Design notebook: a minibinder for a polyketide cyclase

The target is a polyketide cyclase from Actinomycetes, and the binder is a minibinder of 86 residues. All structures and outcomes below were computed from modelled complexes; none was measured.

Target sequence: MSSSTATATADGDTSARFDRAWDIGTPMTPLGYYPKYGPLPAVVEVRDQTGPWDATGQTRQLMLSDGGYVIEHLVRVDREAGLFVYELSDFQKLFGRLVSGARAEWEYRATNTGTHVRWTYTFFARPGAGLLLEAIVRFAWAPYMRKVLPGILAEIDRHA

Starting binder sequence: MDELERREREFALEIAREILESGDFSEDEAQYLIFLGLMNGSEELFEEALAFLERRAPEEARFYREAYERMREDYEEFLEERRRRQ

Co-folded model of the target and the binder:
């Protein structure tokens, strides 16, 4: 049985100091920051969020422009380590046939001029789906992250 | 082509066959078929899926048409890199 993953990372900086970057960025709504991009659907609605998105165990459902959805589950909110981690499950439509789940990690690290943010996404392939998933991650998801992250950093800068 | 890669291609082609046999596929499914055309070097599949997309979402179709050659070159490099991990 093959067990494969596909991973993408994006990096960027905000001039906001660590405390402000963390407080603005980690609970930030995805609405308006995750547009449609090639085969990747937009986030169009957040449903059933079980808290302000600041503690392990909170969940929410993200509705997507293709009619599907995904469930997010906060699994680590660690301000001292600068780590904010969630797992994704219940992918729908075609993508749901490729992945059994995903894990996303945001790392905030103080710098001399503000805060460095690293965003890492790891998708877990269903048996047989590794090649296609790796291709989609390489040629769609990774560029998407590089498009999305600057918008999020700009929002942090605007409110800092 | 090793046995794992062959099985993975068969998996992707099976999904593509299901989409094509439906007789009417979504914009998202058309973009999936575009990726399959790129993966298999099938200009025919690429053009068919792109023609469908052009009728429904011309701006997105133009994106793929303008980027095709670069995506093909990058995909071949990606395959070489992946095979070296085997």
């Amino acid at each position: 049985m093959s067990s494969s993953t596909a991973t993408a990372t994006a990096d960027g900086d905000t001039s906001a100091r660590f405390d402000r970057a963390w407080d603005i960025g980690t609970p930030m709504t995805p609405l308006g920051y995750y547009p449609k991009y090639g085969p990747l659907p937009a986030v169009v609605e957040v449903r059933d969020q079980t808290g302000p998105w600041d503690a392990t165990g909170q969940t929410r459902q993200l509705m997507l422009s293709d009619g599907g959805y995904v469930i997010e589950h906060l699994v680590r909110v660690d301000r001292e380590a600068g780590l904010f981690v969630y797992e994704l499950s219940d992918f729908q439509k075609l993508f749901g046939r490729l992945v059994s789940g995903a894990r996303a990690e945001w790392e905030y690290r103080a710098t001399n001029t503000g805060t460095h943010v690293r965003w890492t996404y790891t998708f877990f392939a269903r048996p047989g789906a590794g090649l296609l998933l790796e291709a989609i991650v390489r040629f769609a998801w990774a560029p998407y992250m590089r498009k999305v992250l600057p918008g999020i950093l700009a929002e942090i800068d605007r409110h800092a | 082509m090793d046995e794992l890669e062959r099985r993975e291609r068969e998996f992707a082609l099976e999904i593509a066959r299901e989409i094509l046999e439906s007789g009417d596929f979504s914009e998202d499914e058309a973009q999936y078929l575009i990726f399959l055309g790129l993966m298999n070097g099938s200009e025919e599949l690429f053009e068919e899926a792109l023609a469908f997309l052009e009728r429904r979402a011309p701006e997105e179709a133009r994106f793929y048409r303008e980027a095709y050659e670069r995506m093909r070159e990058d995909y071949e490099e990606f395959l070489e890199e992946r095979r070296r991990r085997q």

1. The first design combined L38V, on helix 2 of the binder, with Y75F, on helix 4. Predicted binding was stronger, so both changes were carried into the working design. Residue 38 had no steady contact with the target before or after. Y75 had lightly touched target L131, A135 and F139; F75 kept only slight contact with A135 and F139. A salt bridge from binder E60 to target K36 also disappeared. Losing a polar hydroxyl beside oily target residues may have helped, but the two changes were not separated.

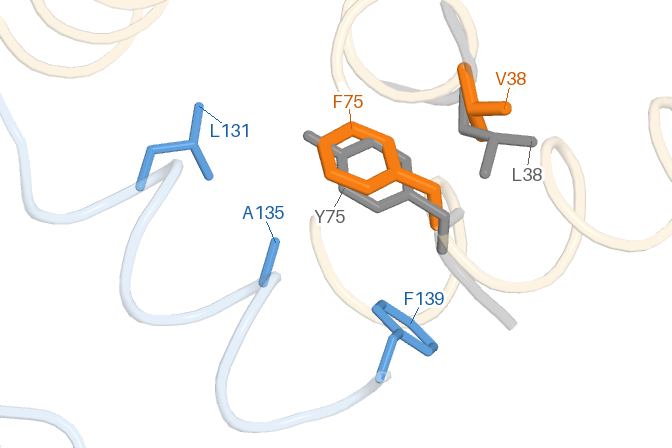
Close-up of Y75F and L38V, with the old side chains in gray, the new ones in orange and target residues L131, A135 and F139 in blue. In every panel, a dashed line is a polar contact in that particular model; the text goes by what most predictions agree on, which may be fewer bonds.

2. Next came E5D and E18Q, both on helix 1. The modelled interaction got much weaker, and the working design stayed as it was. E18 had formed a salt bridge with target R97, which Q18 replaced with a hydrogen bond. E5 had only brushed target L131, and D5 lost even that. Binder Y32 also stopped packing against target P39. A likely reason is that neutral glutamine cannot offer R97 the charge that glutamate did, though E5D may have contributed.

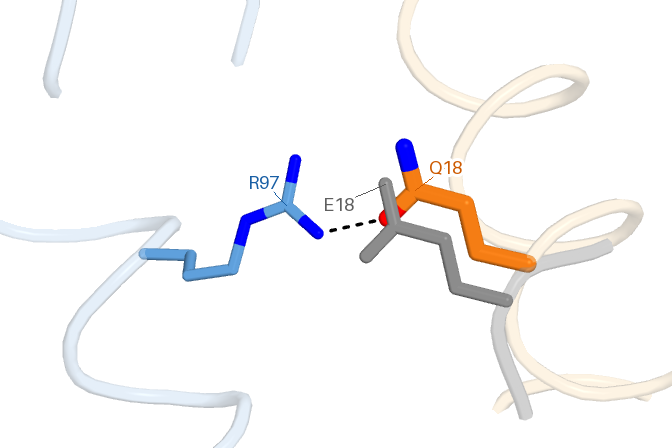
Close-up of E18Q, with target R97.

3. This design paired F35M, on helix 2, with E48A, on helix 3. Predicted binding improved again, and both changes joined the working design. F35 had packed against target L132, A135, I136 and F139, whereas M35 was left with A135 and I136. Position 48 had no steady target contact either way. Methionine is still oily, which suits these neighbours, but the shorter contact list does not explain the gain, and E48A may have had a share in it.

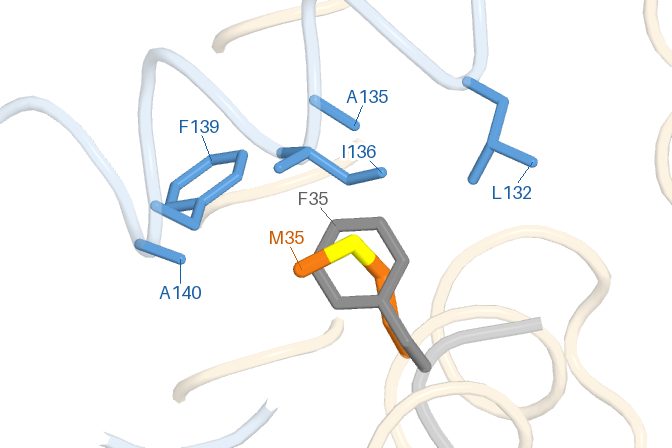
Close-up of F35M, with target residues L132, A135, I136, F139 and A140.

4. R9F, on helix 1, was tried with D28E, on helix 2. Predicted binding was essentially unchanged, and neither change was kept. F9 packed against target L131, which R9 had only grazed. D28 had a salt bridge with target K36 while sitting close to the like-charged target D66; E28 packed against both, with no salt bridge recorded. The extra oily contact at position 9 may have been offset by the altered charge pairing, but the pair leaves this open.

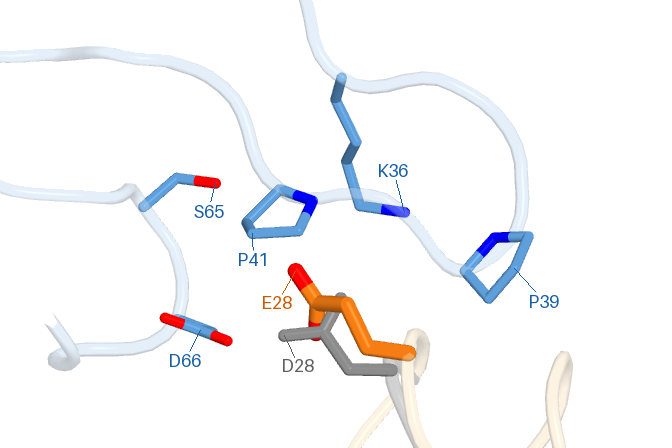
Close-up of D28E, with target residues K36, P39, P41, S65 and D66.

5. Two helix 1 positions changed together here, as E8R and E18D. The modelled interaction became far weaker, so the working design was left alone. E8 had packed against target G128, G130 and L131; R8 kept only L131. D18 still made the salt bridge with target R97, and binder M39 gained packing on target A135. Because the R97 salt bridge survived, the lost glycine contacts at position 8 look like the more probable cause, though the shorter acid at 18 cannot be cleared.

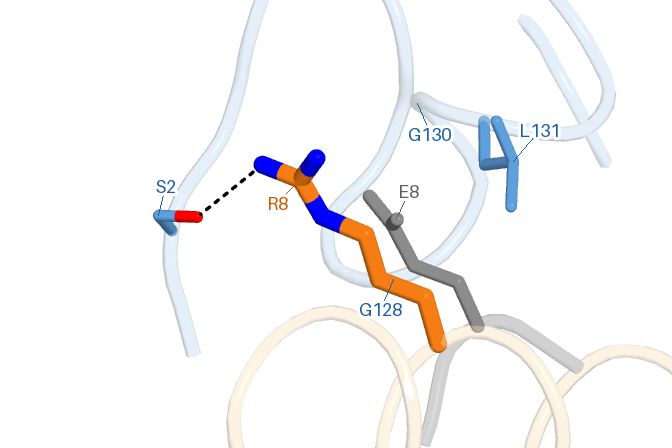
Close-up of E8R, with target residues S2, G128, G130 and L131.

6. I15V, on helix 1, was combined with another copy of D28E. The prediction hardly moved, and the working design was retained. V15 packed against target L94 just as I15 had. This time E28 did keep the salt bridge with target K36, while also packing against target D66. Both swaps preserve the character of the side chain, oily for oily and acid for acid, which probably explains the small effect.

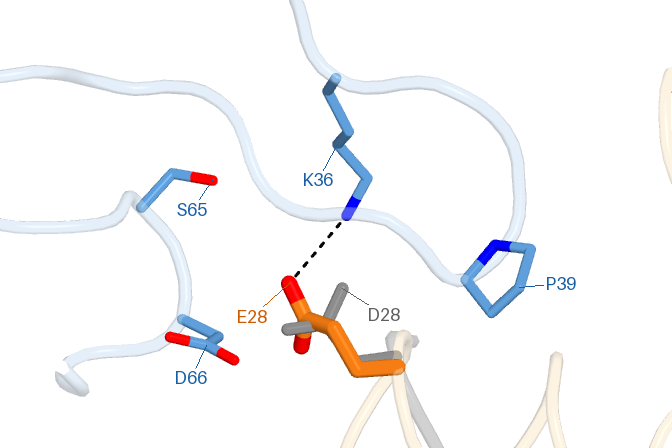
Close-up of D28E, with target residues K36, P39, S65 and D66.

7. The changes in this design were E14R, on helix 1, and D74A, on helix 4. Predicted binding stayed about level, and neither change was carried forward. Residue 14 had no steady target contact as glutamate or as arginine. D74 had packed against target F139, and A74 did the same. The acid at 74 apparently adds little here, since the contact with an aromatic ring outlasted the charge.

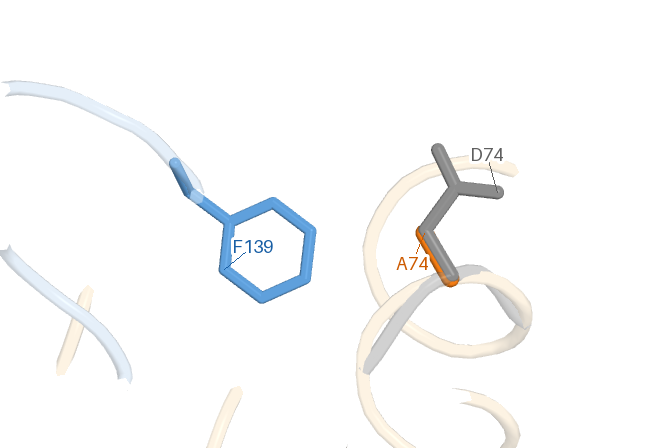
Close-up of D74A, with target F139.

8. E18A, on helix 1, was joined by F75R, on helix 4. Predicted binding fell sharply, and the working design stood. In the working design E18 formed a salt bridge with target R97, and F75 lightly touched target L131, A135 and F139. The model could not place this new complex reliably, so its contacts cannot be read. One plausible reason is charge: alanine gives R97 no partner, and arginine puts a charge among oily residues. The two effects remain tangled.

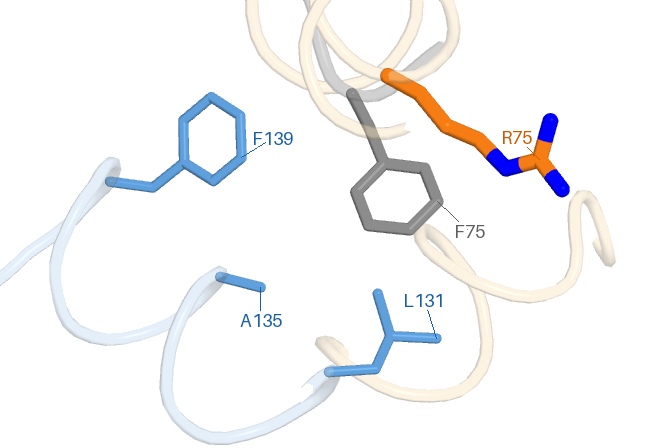
Close-up of F75R, with target residues L131, A135 and F139.

9. Here E8S, on helix 1, came with D28K, on helix 2. The modelled interaction was much weaker, and both changes were dropped. S8 hydrogen-bonded to the backbone of target G128 and L131 and still packed against L131, but lost the packing on G130. K28 gave up the salt bridge with target K36, hydrogen-bonded to the backbone of target P39 and packed against target D66. Elsewhere, binder I15 shifted from target L94 to R97, Y32 gained L132, Q31 lost G38 and M35 lost A135. Placing a positive lysine where an acid had faced K36 probably hurt, although E8S may have mattered as much.

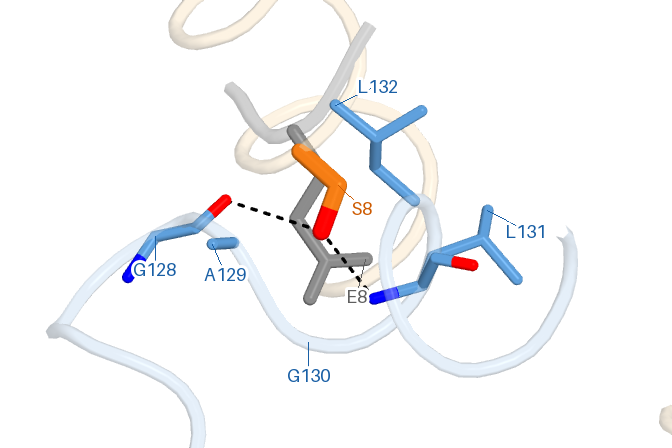
Close-up of E8S, with target residues G128, A129, G130, L131 and L132.

10. F11M, on helix 1, and F78Y, on helix 4, altered two aromatic positions. Predicted binding was far weaker, so the working design did not change. M11 held on to target G128 and A129 but lost L98. Y78 packed only against target E134 and R138, where F78 had also covered L131, A135 and F139. Binder E81 lost its salt bridge with target R138, and R82 lost its packing on target L131 and E134. New packing by binder L4 on target M1, R9 on L131 and V38 on F139 did not make up for this. The likeliest reason is the loss of oily contact, with no way to divide it between the two changes.

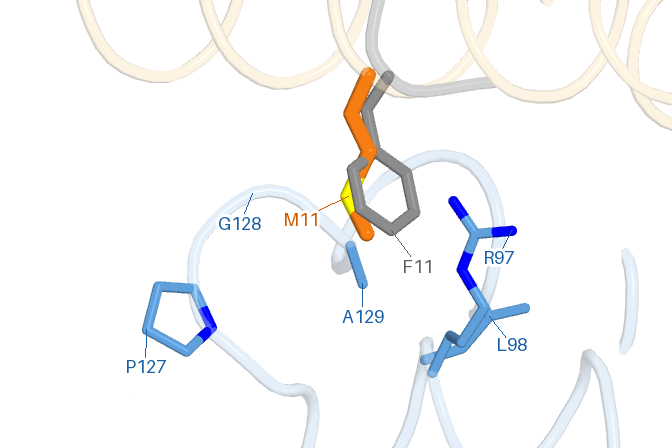
Close-up of F11M, with target residues R97, L98, P127, G128 and A129.

11. The next pair was A12P, on helix 1, and E81L, on helix 4. Predicted binding was weaker, and the working design was kept. A12 had no steady target contact, while P12 lightly touched target L132. E81 had formed a salt bridge with target R138; L81 made no steady contact at all. Leucine has no charge to offer an arginine, which may account for the drop, but proline is also a poor fit within a helix.

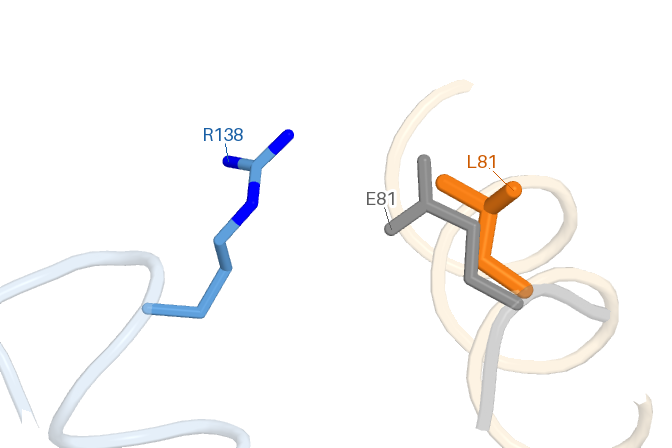
Close-up of E81L, with target R138.

12. I15F, on helix 1, was tested alongside L79D, on helix 4. The modelled interaction got weaker, and neither change was adopted. F15 reached more of the target than I15 had, adding R97, L98 and L132 to L94. Residue 79 grazed target L131 before and after. Binder R9, E29 and F75 also gained packing, on target L131, L94 and F139 respectively. The contacts therefore do not explain the result; an acid beside oily L131 is one possible cost.

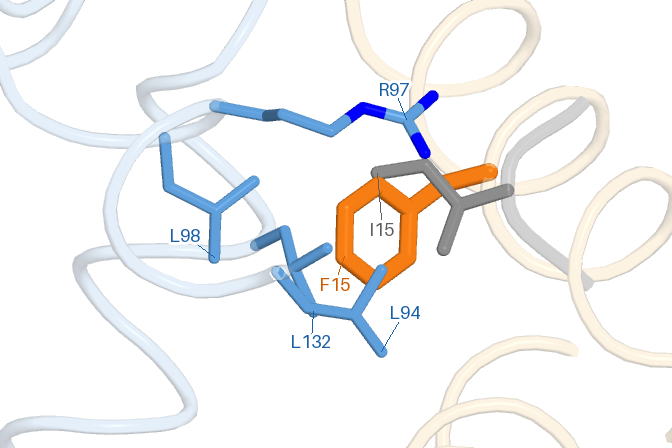
Close-up of I15F, with target residues L94, R97, L98 and L132.

13. M35S, on helix 2, was paired with E81D, on helix 4. Predicted binding was again weaker, leaving the working design in place. M35 had packed against target A135 and I136, and S35 made no steady contact. D81 only brushed target R138, where E81 had held a salt bridge. Both losses fit simple size: each new side chain is shorter and probably falls short of its former partners.

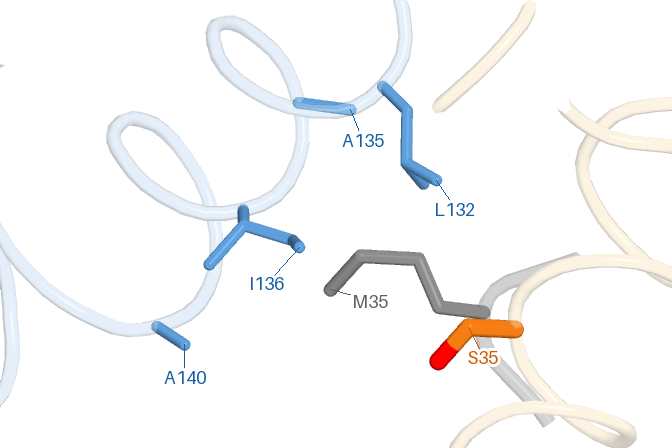
Close-up of M35S, with target residues L132, A135, I136 and A140.

14. This design brought F11M back, now with E8W, also on helix 1. Predicted binding dropped steeply, and the working design was unchanged. W8 packed against target L131 but lost G128 and G130. M11 again kept target G128 and A129 and lost L98. Binder M39 moved its packing from target L131 to A135, while M35 lost A135. Tryptophan is probably too bulky to settle against the glycines as E8 did, but the share owed to F11M is unknown.

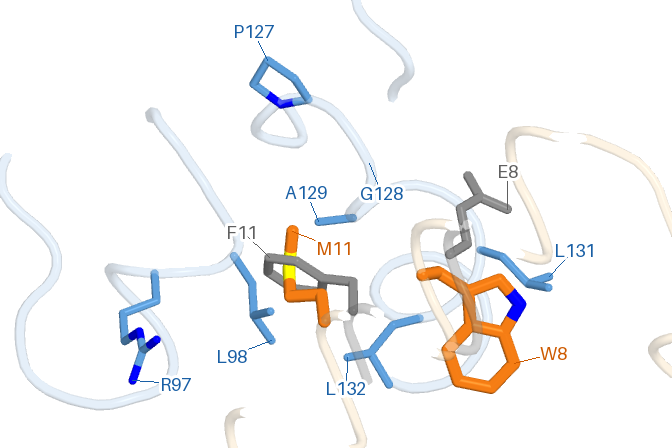
Close-up of F11M and E8W, with target residues R97, L98, P127, G128, A129, L131 and L132.

15. The last design joined E8L, on helix 1, to Y32E, on helix 2. The modelled interaction was much weaker, and the working design held. E8 had packed against target G128, G130 and L131, and Y32 against target P39, L94 and I136. No dependable placement was obtained for the new complex, so the replacement contacts are unknown. A charged glutamate is likely a poor substitute for an aromatic ring among those oily residues, though E8L could also be to blame.

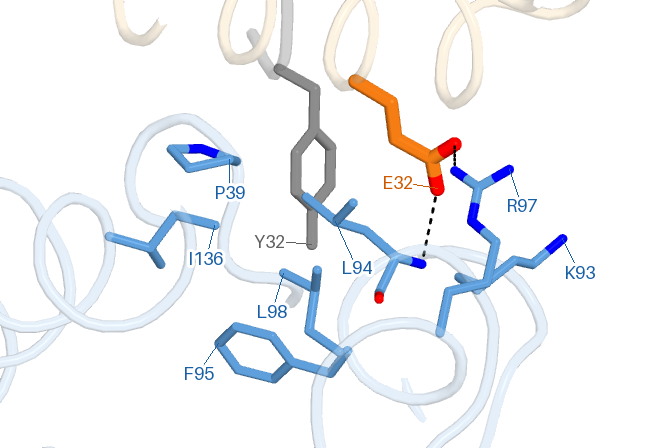
Close-up of Y32E, with target residues P39, K93, L94, F95, R97, L98 and I136.

The overall best was the working design from the third trial, which carries L38V, Y75F, F35M and E48A. Its predicted binding is far stronger than that of the starting design, and its interface was modelled with confidence.

Final binder sequence: MDELERREREFALEIAREILESGDFSEDEAQYLIMLGVMNGSEELFEAALAFLERRAPEEARFYREAYERMREDFEEFLEERRRRQ

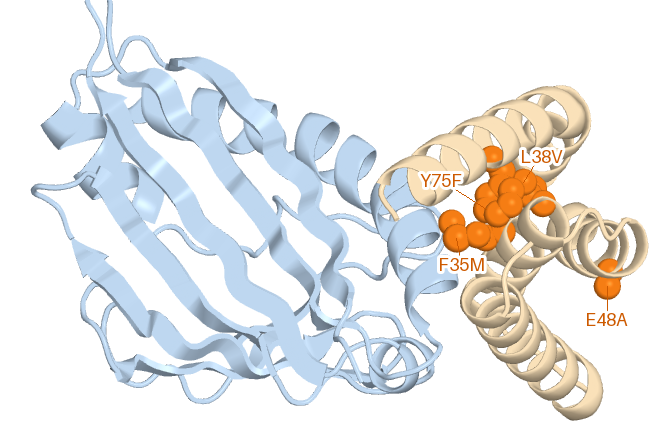
The whole final complex, with the target in pale blue, the binder in pale orange and the side chains that differ from the start as orange spheres.

What this target wants from a binder, as far as the predictions go, is an oily core ringed by well-placed charges. On binder helix 1, they favor F11 against target L98, G128 and A129, and E8 against G128, G130 and L131. Arginine, serine, tryptophan and leucine at position 8 all came with much weaker predictions, though always beside a second change. Position 15 should stay oily and modest in size: valine was tolerated, while phenylalanine arrived with a weaker result.

On helices 2 and 4, Y32 and F78 supply aromatic packing, and position 35 seems to want a flexible oily chain, with methionine favored over serine. Position 75 is better kept oily than charged.

The target's basic residues call for acids: E18 for R97, E81 for R138, and D28 or glutamate for K36. Length may matter too, since aspartate at 18 and at 81 accompanied weaker predictions. Binder R82 and R85 pair with target E134 in the final model, but neither was varied. The things to avoid are lysine facing K36, charge or extra polarity in the oily core, and loss of the acids facing R97 and R138. Since every design carried two changes, these remain leanings to be tested one change at a time.